Side-chain replacements in a nanobody directed at a gamma-glutamylcyclotransferase AIG2-like protein

A surface made largely of loops, with charged and hydroxyl groups set among nonpolar side chains, requires a binder to cover the greasy patches without stranding polar groups away from water. This site, on a gamma-glutamylcyclotransferase AIG2-like domain-containing protein from Geminocystaceae, posed that problem. All structures were computed, as was every verdict on whether a replacement strengthened, weakened or maintained binding; nothing was measured.

Target sequence: MIRVFVYGTLKPGGKYYKIYCQGKTLREIECWTKGKLFALSVGYPAMVKGEDQVFGYLLSFASFKDVENLDKLEGYSGIPYSPSNEYDRVKIMVYDEANQPIEDAWAYFMTEQKVKTLNGVYLPSGQWNG

Starting nanobody sequence: QVQLVESGGGLVQAGGSLRLSCAASGRLFSRYTMGWYRQAPGKQRELVAAISRFGATYYGDFVKGRFTISRGNAKNTVYLQMNSLSVEDTAVYYCAATPGPLGALLGPDPDPDIYWGQGTQVTVSS

Structure prediction before any mutation:
Amino acid sequence: MIRVFVYGTLKPGGKYYKIYCQGKTLREIECWTKGKLFALSVGYPAMVKGEDQVFGYLLSFASFKDVENLDKLEGYSGIPYSPSNEYDRVKIMVYDEANQPIEDAWAYFMTEQKVKTLNGVYLPSGQWNG
Amino acid sequence: QVQLVESGGGLVQAGGSLRLSCAASGRLFSRYTMGWYRQAPGKQRELVAAISRFGATYYGDFVKGRFTISRGNAKNTVYLQMNSLSVEDTAVYYCAATPGPLGALLGPDPDPDIYWGQGTQVTVSS
Repeated sequence: MIRVFVYGTLKPGGKYYKIYCQGKTLREIECWTKGKLFALSVGYPAMVKGEDQVFGYLLSFASFKDVENLDKLEGYSGIPYSPSNEYDRVKIMVYDEANQPIEDAWAYFMTEQKVKTLNGVYLPSGQWNG
Repeated sequence: QVQLVESGGGLVQAGGSLRLSCAASGRLFSRYTMGWYRQAPGKQRELVAAISRFGATYYGDFVKGRFTISRGNAKNTVYLQMNSLSVEDTAVYYCAATPGPLGALLGPDPDPDIYWGQGTQVTVSS
């Protein structure tokens, strides 16, 4: 079981959920993680390292193959922090509505420099509703 | 709002090479994922190659290392270098641009926010 925290277009009801997640997850739970959320000028969000609450879902996949497909969507090469990466996949802790740790999960982060390049606008709510 | 102009198509012998170019609107180029699609007579349009705004690339399985996508930021241009061409590569080649991530070009249902050029004909003679 591979756990991925999603906060943008991969959330249930999001633009890419049907293609990359629907029918492939064993569990989907609302949760949050520590980070700092931005809306990018190109129309989707990015999270950078930070101490805000960023809200989304914990998705549990049965196969790592499904996570490899997410890597392709997110432009992650498999090599952390390669300059050509759009996002980097890193391990983080997710928390429930009572702020209790649930478990570790993978999440897609963007560097602050790349967020600046894409004219990111800070989202203090920690929620992206696009 | 987004304009794409392809060039470099033409007639070439099998085994030969051709370089396609796609000039994009200046402000668009640095923010978009770019790609090349092709459509042969009687076939559906298929993705040939894509390149993200940060340089990550993808190639369709049929490319088999023969083609290379690249982008020149100074010229707002994306290129497709095509080597070892065969008759099966005969098609109209279309430049594509999207604000989406690399994967927006990869799925069976392409992102509706794709901007298309008018296409350039590539004909490979035996």

Residues were numbered sequentially along each chain, without an antibody scheme. In the starting model, the binder's CDR1 reached target Ser41, CDR2 engaged a region including Tyr44, Glu86 and Leu118, and CDR3 spanned the surface from Lys15 and Tyr16 to the helical Lys72 and Leu73. Each variant was made from the current lead, the best design up to that point, and compared with it.

The replacement p.Gly100Leu added a side chain to a CDR3 glycine that only grazed target Tyr44. The variant scored below the starting design, which remained the current lead. It could not be placed reliably on the target, so contacts offered no explanation, although the loop may have needed glycine's small size or backbone freedom.

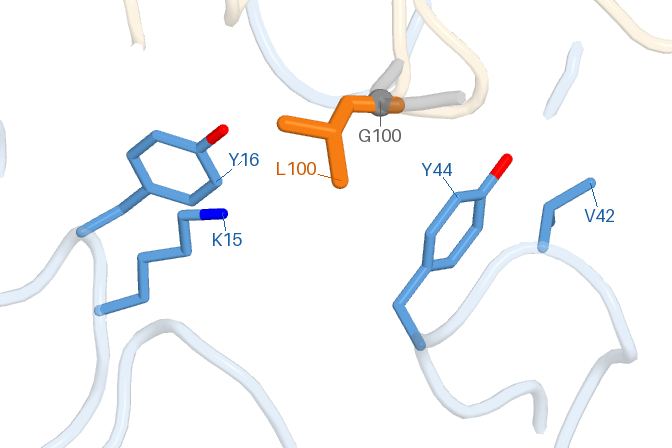
The p.Gly100Leu site is shown with the old residue in gray, the new in orange, and target Lys15, Tyr16, Val42 and Tyr44 in blue. Throughout, dashed lines are the polar contacts of just the one model drawn; the text follows the consensus of the predictions, so the two can differ.

In CDR2, p.Ala56Leu enlarged an alanine that had made marginal contact with target Ser84. This variant scored above the starting design and became the current lead. Leu56 lay against target loop residues Gly75, Ser77 and Ser84, probably covering surface that a methyl group was too short to reach.

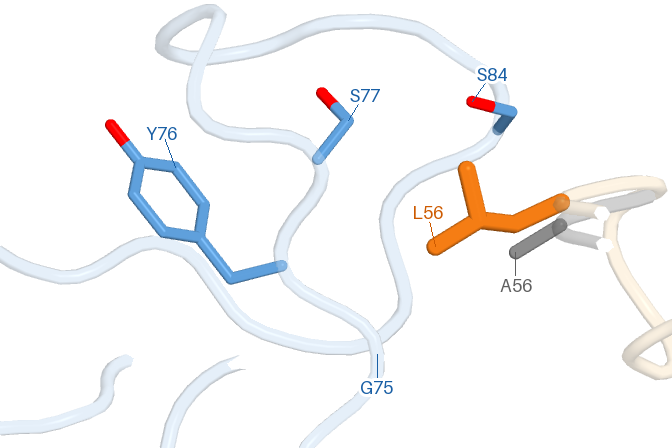
The p.Ala56Leu replacement is shown with target Gly75, Tyr76, Ser77 and Ser84.

Nearby, p.Tyr58Phe removed the hydroxyl from a CDR2 tyrosine resting on target Lys72. It scored about level with the current lead and was not kept. Phe58 had no persistent contact with the target, which suggested that the Lys72 contact had contributed little.

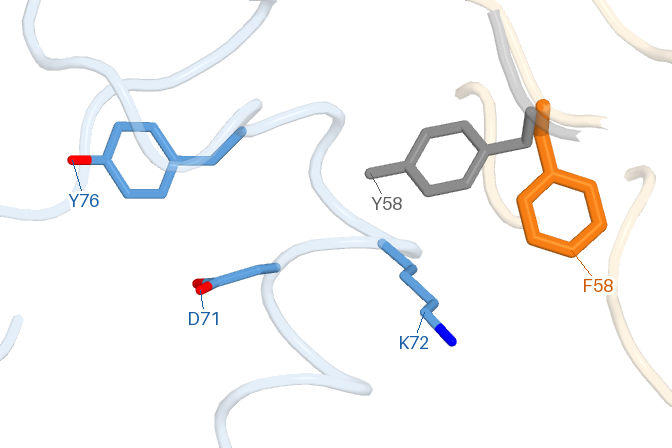
Target Asp71, Lys72 and Tyr76 are drawn around p.Tyr58Phe.

Binder Leu106 in CDR3 also leaned on target Lys72, and p.Leu106Val shortened it. The result was essentially a tie, and leucine stayed. Valine only brushed the lysine, again implying that close packing against this flexible residue mattered little.

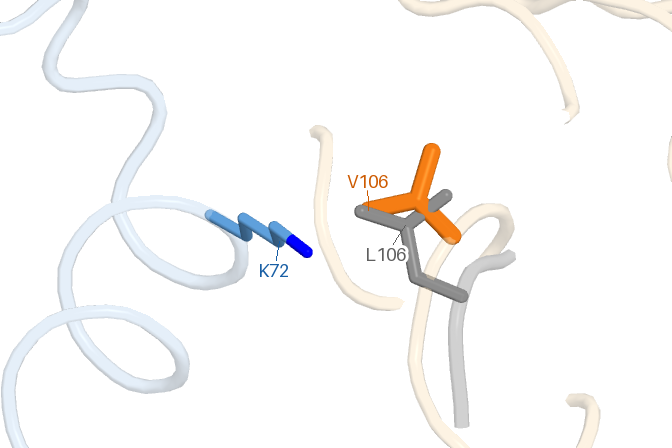
The p.Leu106Val replacement is shown beside target Lys72.

In CDR1, p.Arg31Leu replaced an arginine that was hydrogen-bonded to target Ser41. Scoring above the current lead, the variant took its place. Leu31 lacked the hydrogen bond and made only glancing contacts with target Ser41, Val42, Thr117, Leu118 and Asn119. These did not clearly explain the gain, though a neutral side chain may have been cheaper to shield from water than a charged one.

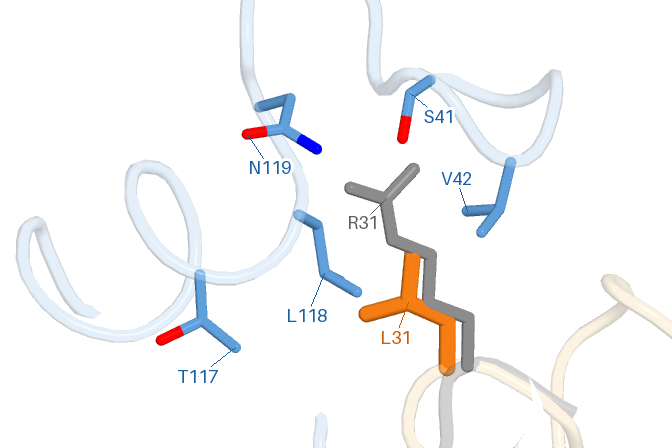
The p.Arg31Leu site is shown with target Ser41, Val42, Thr117, Leu118 and Asn119.

With p.Leu102Lys, a positive charge replaced a CDR3 leucine that lightly touched target Lys72, Leu73, Gly75 and Glu86. This scored below the current lead. Lys102 skimmed Lys72, Leu73 and Glu86 without forming a salt bridge, while binder Pro108 gained contact with target Ile19. An unpaired charge near Lys72 plausibly cost more than that contact returned.

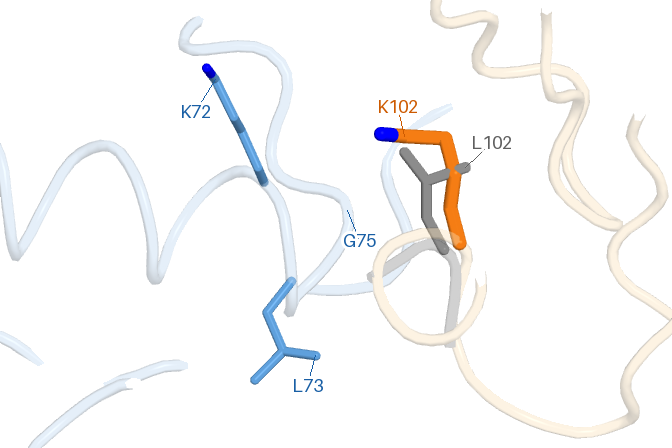
Target Lys72, Leu73 and Gly75 are drawn around p.Leu102Lys.

The replacement p.Leu56Phe put an aromatic ring where the CDR2 leucine met target Gly75, Ser77 and Ser84. Phenylalanine scored below leucine and was set aside. It kept those contacts and added Tyr76, and the backbone of binder Gly103 gained a hydrogen bond to target Tyr20. The contacts thus did not explain the loss; a rigid, flat ring may have fitted these loops less comfortably.

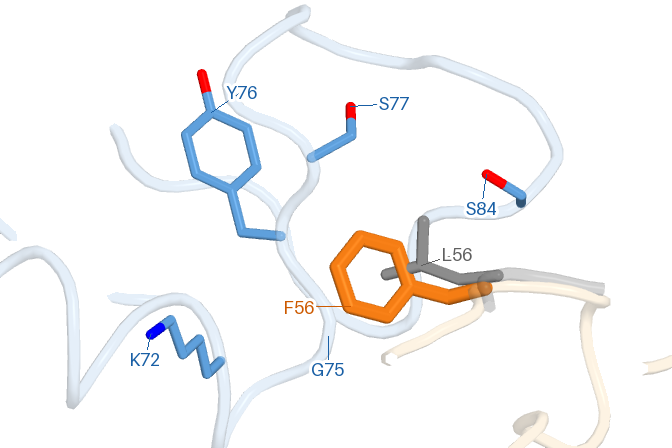
The p.Leu56Phe replacement is shown with target Lys72, Gly75, Tyr76, Ser77 and Ser84.

At the same position, p.Leu56Lys offered target Gly75, Ser77 and Ser84 a flexible, charged chain in place of leucine. The variant scored below the current lead. Lys56 retained Ser77 and Ser84 but lost Gly75, so it probably covered the patch less well while bringing a charge that had no partner.

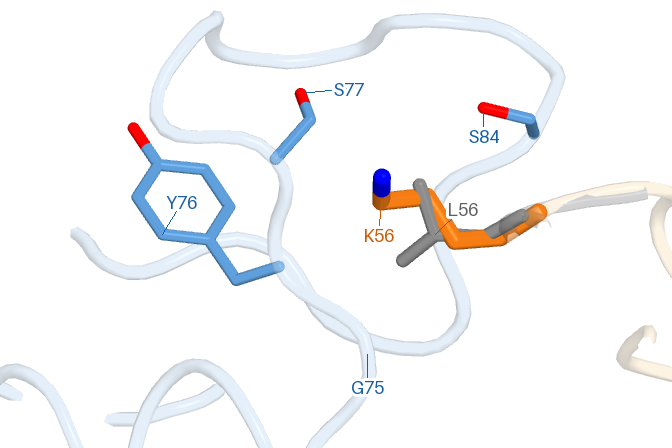
Target Gly75, Tyr76, Ser77 and Ser84 are drawn around p.Leu56Lys.

In CDR3, p.Asp111Trp replaced an aspartate that formed a salt bridge with target Lys15 and a hydrogen bond with Tyr16. It scored below the current lead. Trp111 lay against target Lys15, Tyr16 and Tyr44 but made neither polar interaction, and binder Leu106 lost its packing against target Lys72. Aromatic bulk was apparently a poor substitute for a well-paired carboxylate.

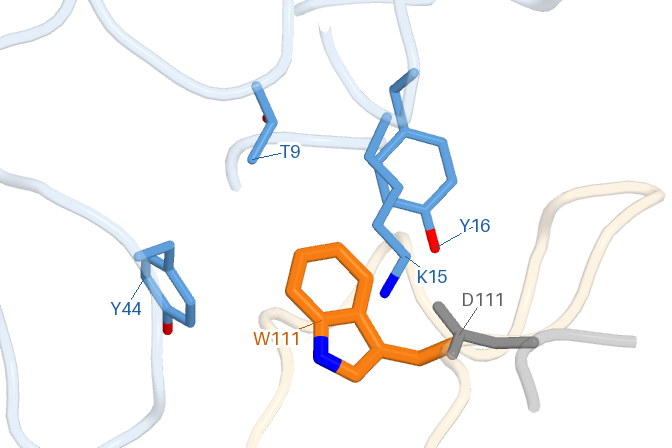
The p.Asp111Trp site is shown with target Thr9, Lys15, Tyr16 and Tyr44.

Another CDR3 replacement, p.Ala104Leu, extended an alanine in slight contact with target Tyr16 and Leu73. The longer side chain scored below the original. Leu104 pressed on Tyr16 but no longer touched Leu73, and binder Gly103 gained a main-chain hydrogen bond with the backbone of target Lys72. The added contacts did not account for the result, though the loop may have shifted unfavorably to make room.

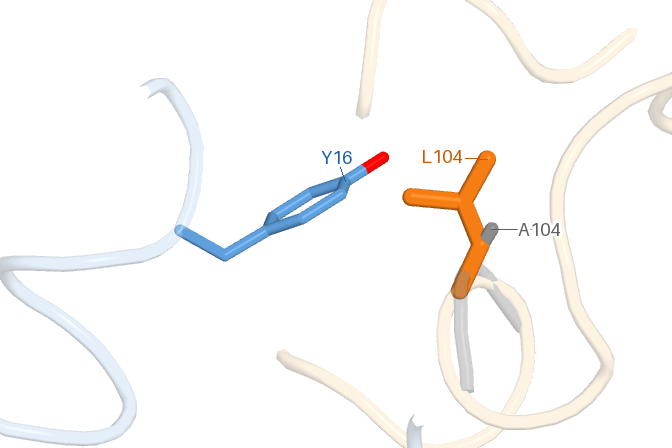
The p.Ala104Leu replacement is shown beside target Tyr16.

Binder Pro101 in CDR3 sat against Tyr44, a strand residue of the target, and p.Pro101Phe exchanged its small ring for an aromatic one. This variant scored below the current lead. Phe101 reached more widely, to target Tyr44, Leu73, Glu86 and Tyr87, so the loss may instead have reflected crowding or the removal of proline's restraint on the loop.

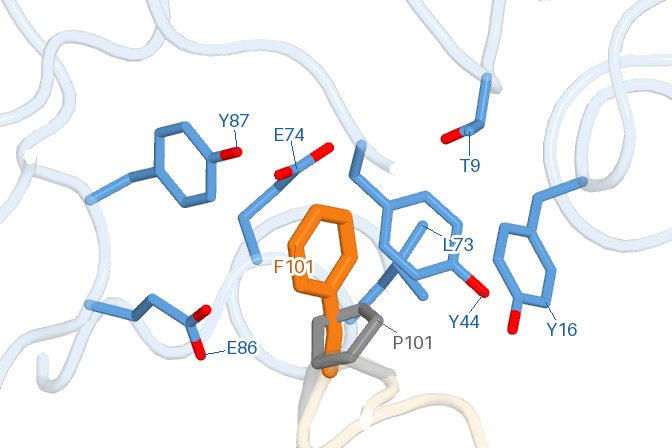
The p.Pro101Phe site is shown with target residues including Tyr16, Tyr44, Leu73, Glu86 and Tyr87.

Back in CDR2, p.Leu56Asn substituted an amide of similar size for the leucine covering target Gly75, Ser77 and Ser84. Asparagine scored below leucine. It hydrogen-bonded to the Gly75 backbone and still rested on Ser84, but lost Ser77. Because such a bond replaces bonds to water, it probably could not repay the lost nonpolar packing.

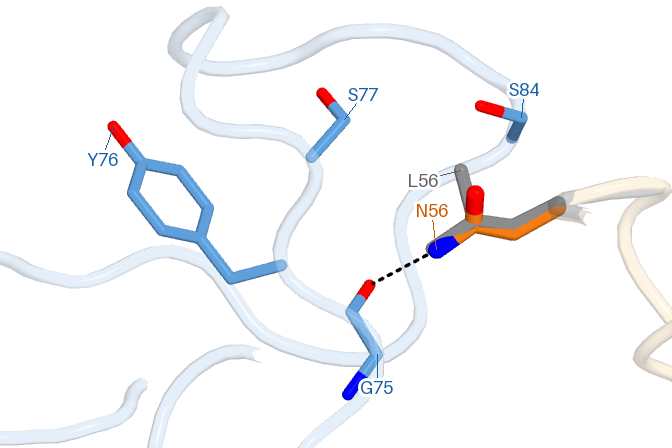
Target Gly75, Tyr76, Ser77 and Ser84 are drawn around p.Leu56Asn.

The replacement p.Pro99Leu changed a CDR3 proline that abutted target Val42. It scored above the current lead and was carried forward with Leu31 and Leu56. Leu99 had the same partner, so the contacts alone left the gain unexplained. A longer aliphatic chain may have fitted the valine more closely, or the backbone may have relaxed without proline.

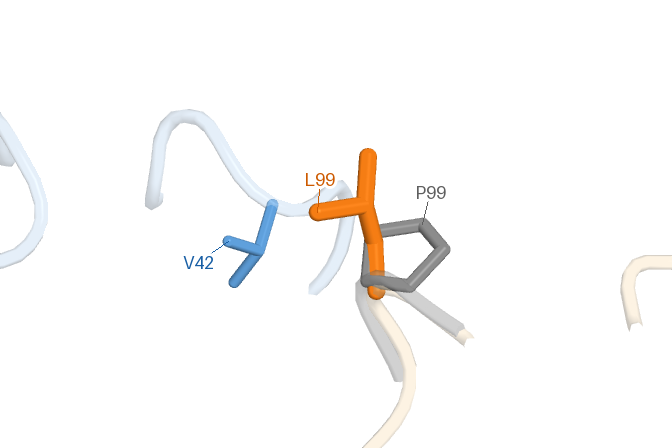
The p.Pro99Leu replacement is shown beside target Val42.

On this new background, p.Leu56Asn was tried again, with the binder's leucine still lying against target Gly75, Ser77 and Ser84. Once more it scored below the current lead. The hydrogen bond to the Gly75 backbone and the Ser84 contact recurred, suggesting that the preference for leucine did not depend on the change at binder position 99.

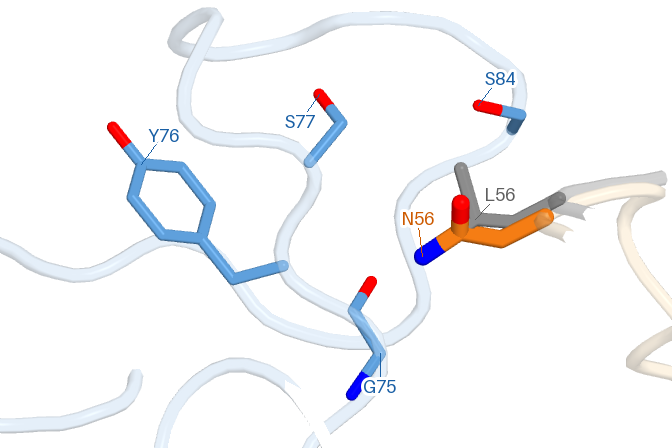
The p.Leu56Asn site is shown with target Gly75, Tyr76, Ser77 and Ser84.

With p.Leu99Met, an unbranched thioether replaced the CDR3 leucine touching target Val42. The two designs scored about the same, and leucine was retained. Met99 also rested on Val42, consistent with a position that accepted either flexible, nonpolar side chain.

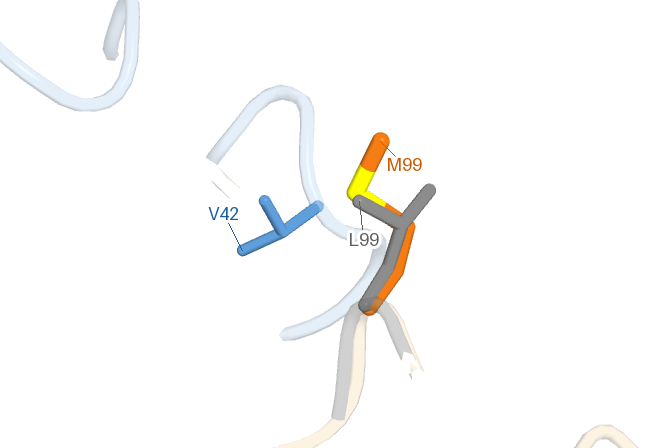
Target Val42 is drawn beside p.Leu99Met.

The best design overall carried p.Arg31Leu, p.Ala56Leu and p.Pro99Leu. It scored far above the starting nanobody, and its interface was predicted with confidence.

Final nanobody sequence: QVQLVESGGGLVQAGGSLRLSCAASGRLFSLYTMGWYRQAPGKQRELVAAISRFGLTYYGDFVKGRFTISRGNAKNTVYLQMNSLSVEDTAVYYCAATLGPLGALLGPDPDPDIYWGQGTQVTVSS

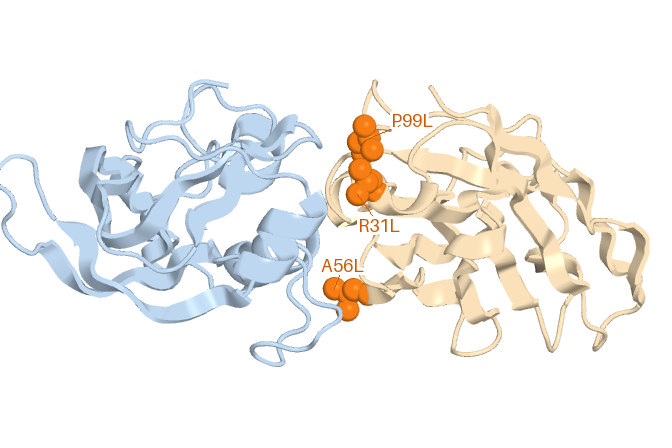
The whole final complex is shown with the target in pale blue, the binder in pale orange, and the side chains that differ from the start as orange spheres.

The predictions favored a binder that combined paired charges with medium-sized nonpolar side chains. In the final model, binder Asp111 and Asp113 formed salt bridges with target Lys15, and Asp111 hydrogen-bonded to Tyr16. Binder Arg53 paired with target Glu86 and hydrogen-bonded to Tyr44, binder Phe54 lay against target Ser84, Glu86, Lys114 and Leu118, and binder Gly103 bonded backbone to backbone with target Leu73. Of these binder residues only Asp111 was varied, so the roles of the others were inferred from structure.

Elsewhere on the binder, predicted binding favored leucine at 56 against target Gly75, Ser77 and Ser84, leucine or methionine at 99 against target Val42, and leucine over arginine at 31. Positions 58 and 106 tolerated conservative changes. The predictions disfavored bulkier residues in place of Gly100, Pro101 or Ala104, lysine at 56 or 102, phenylalanine or asparagine at 56, and tryptophan at 111, even where these added contacts.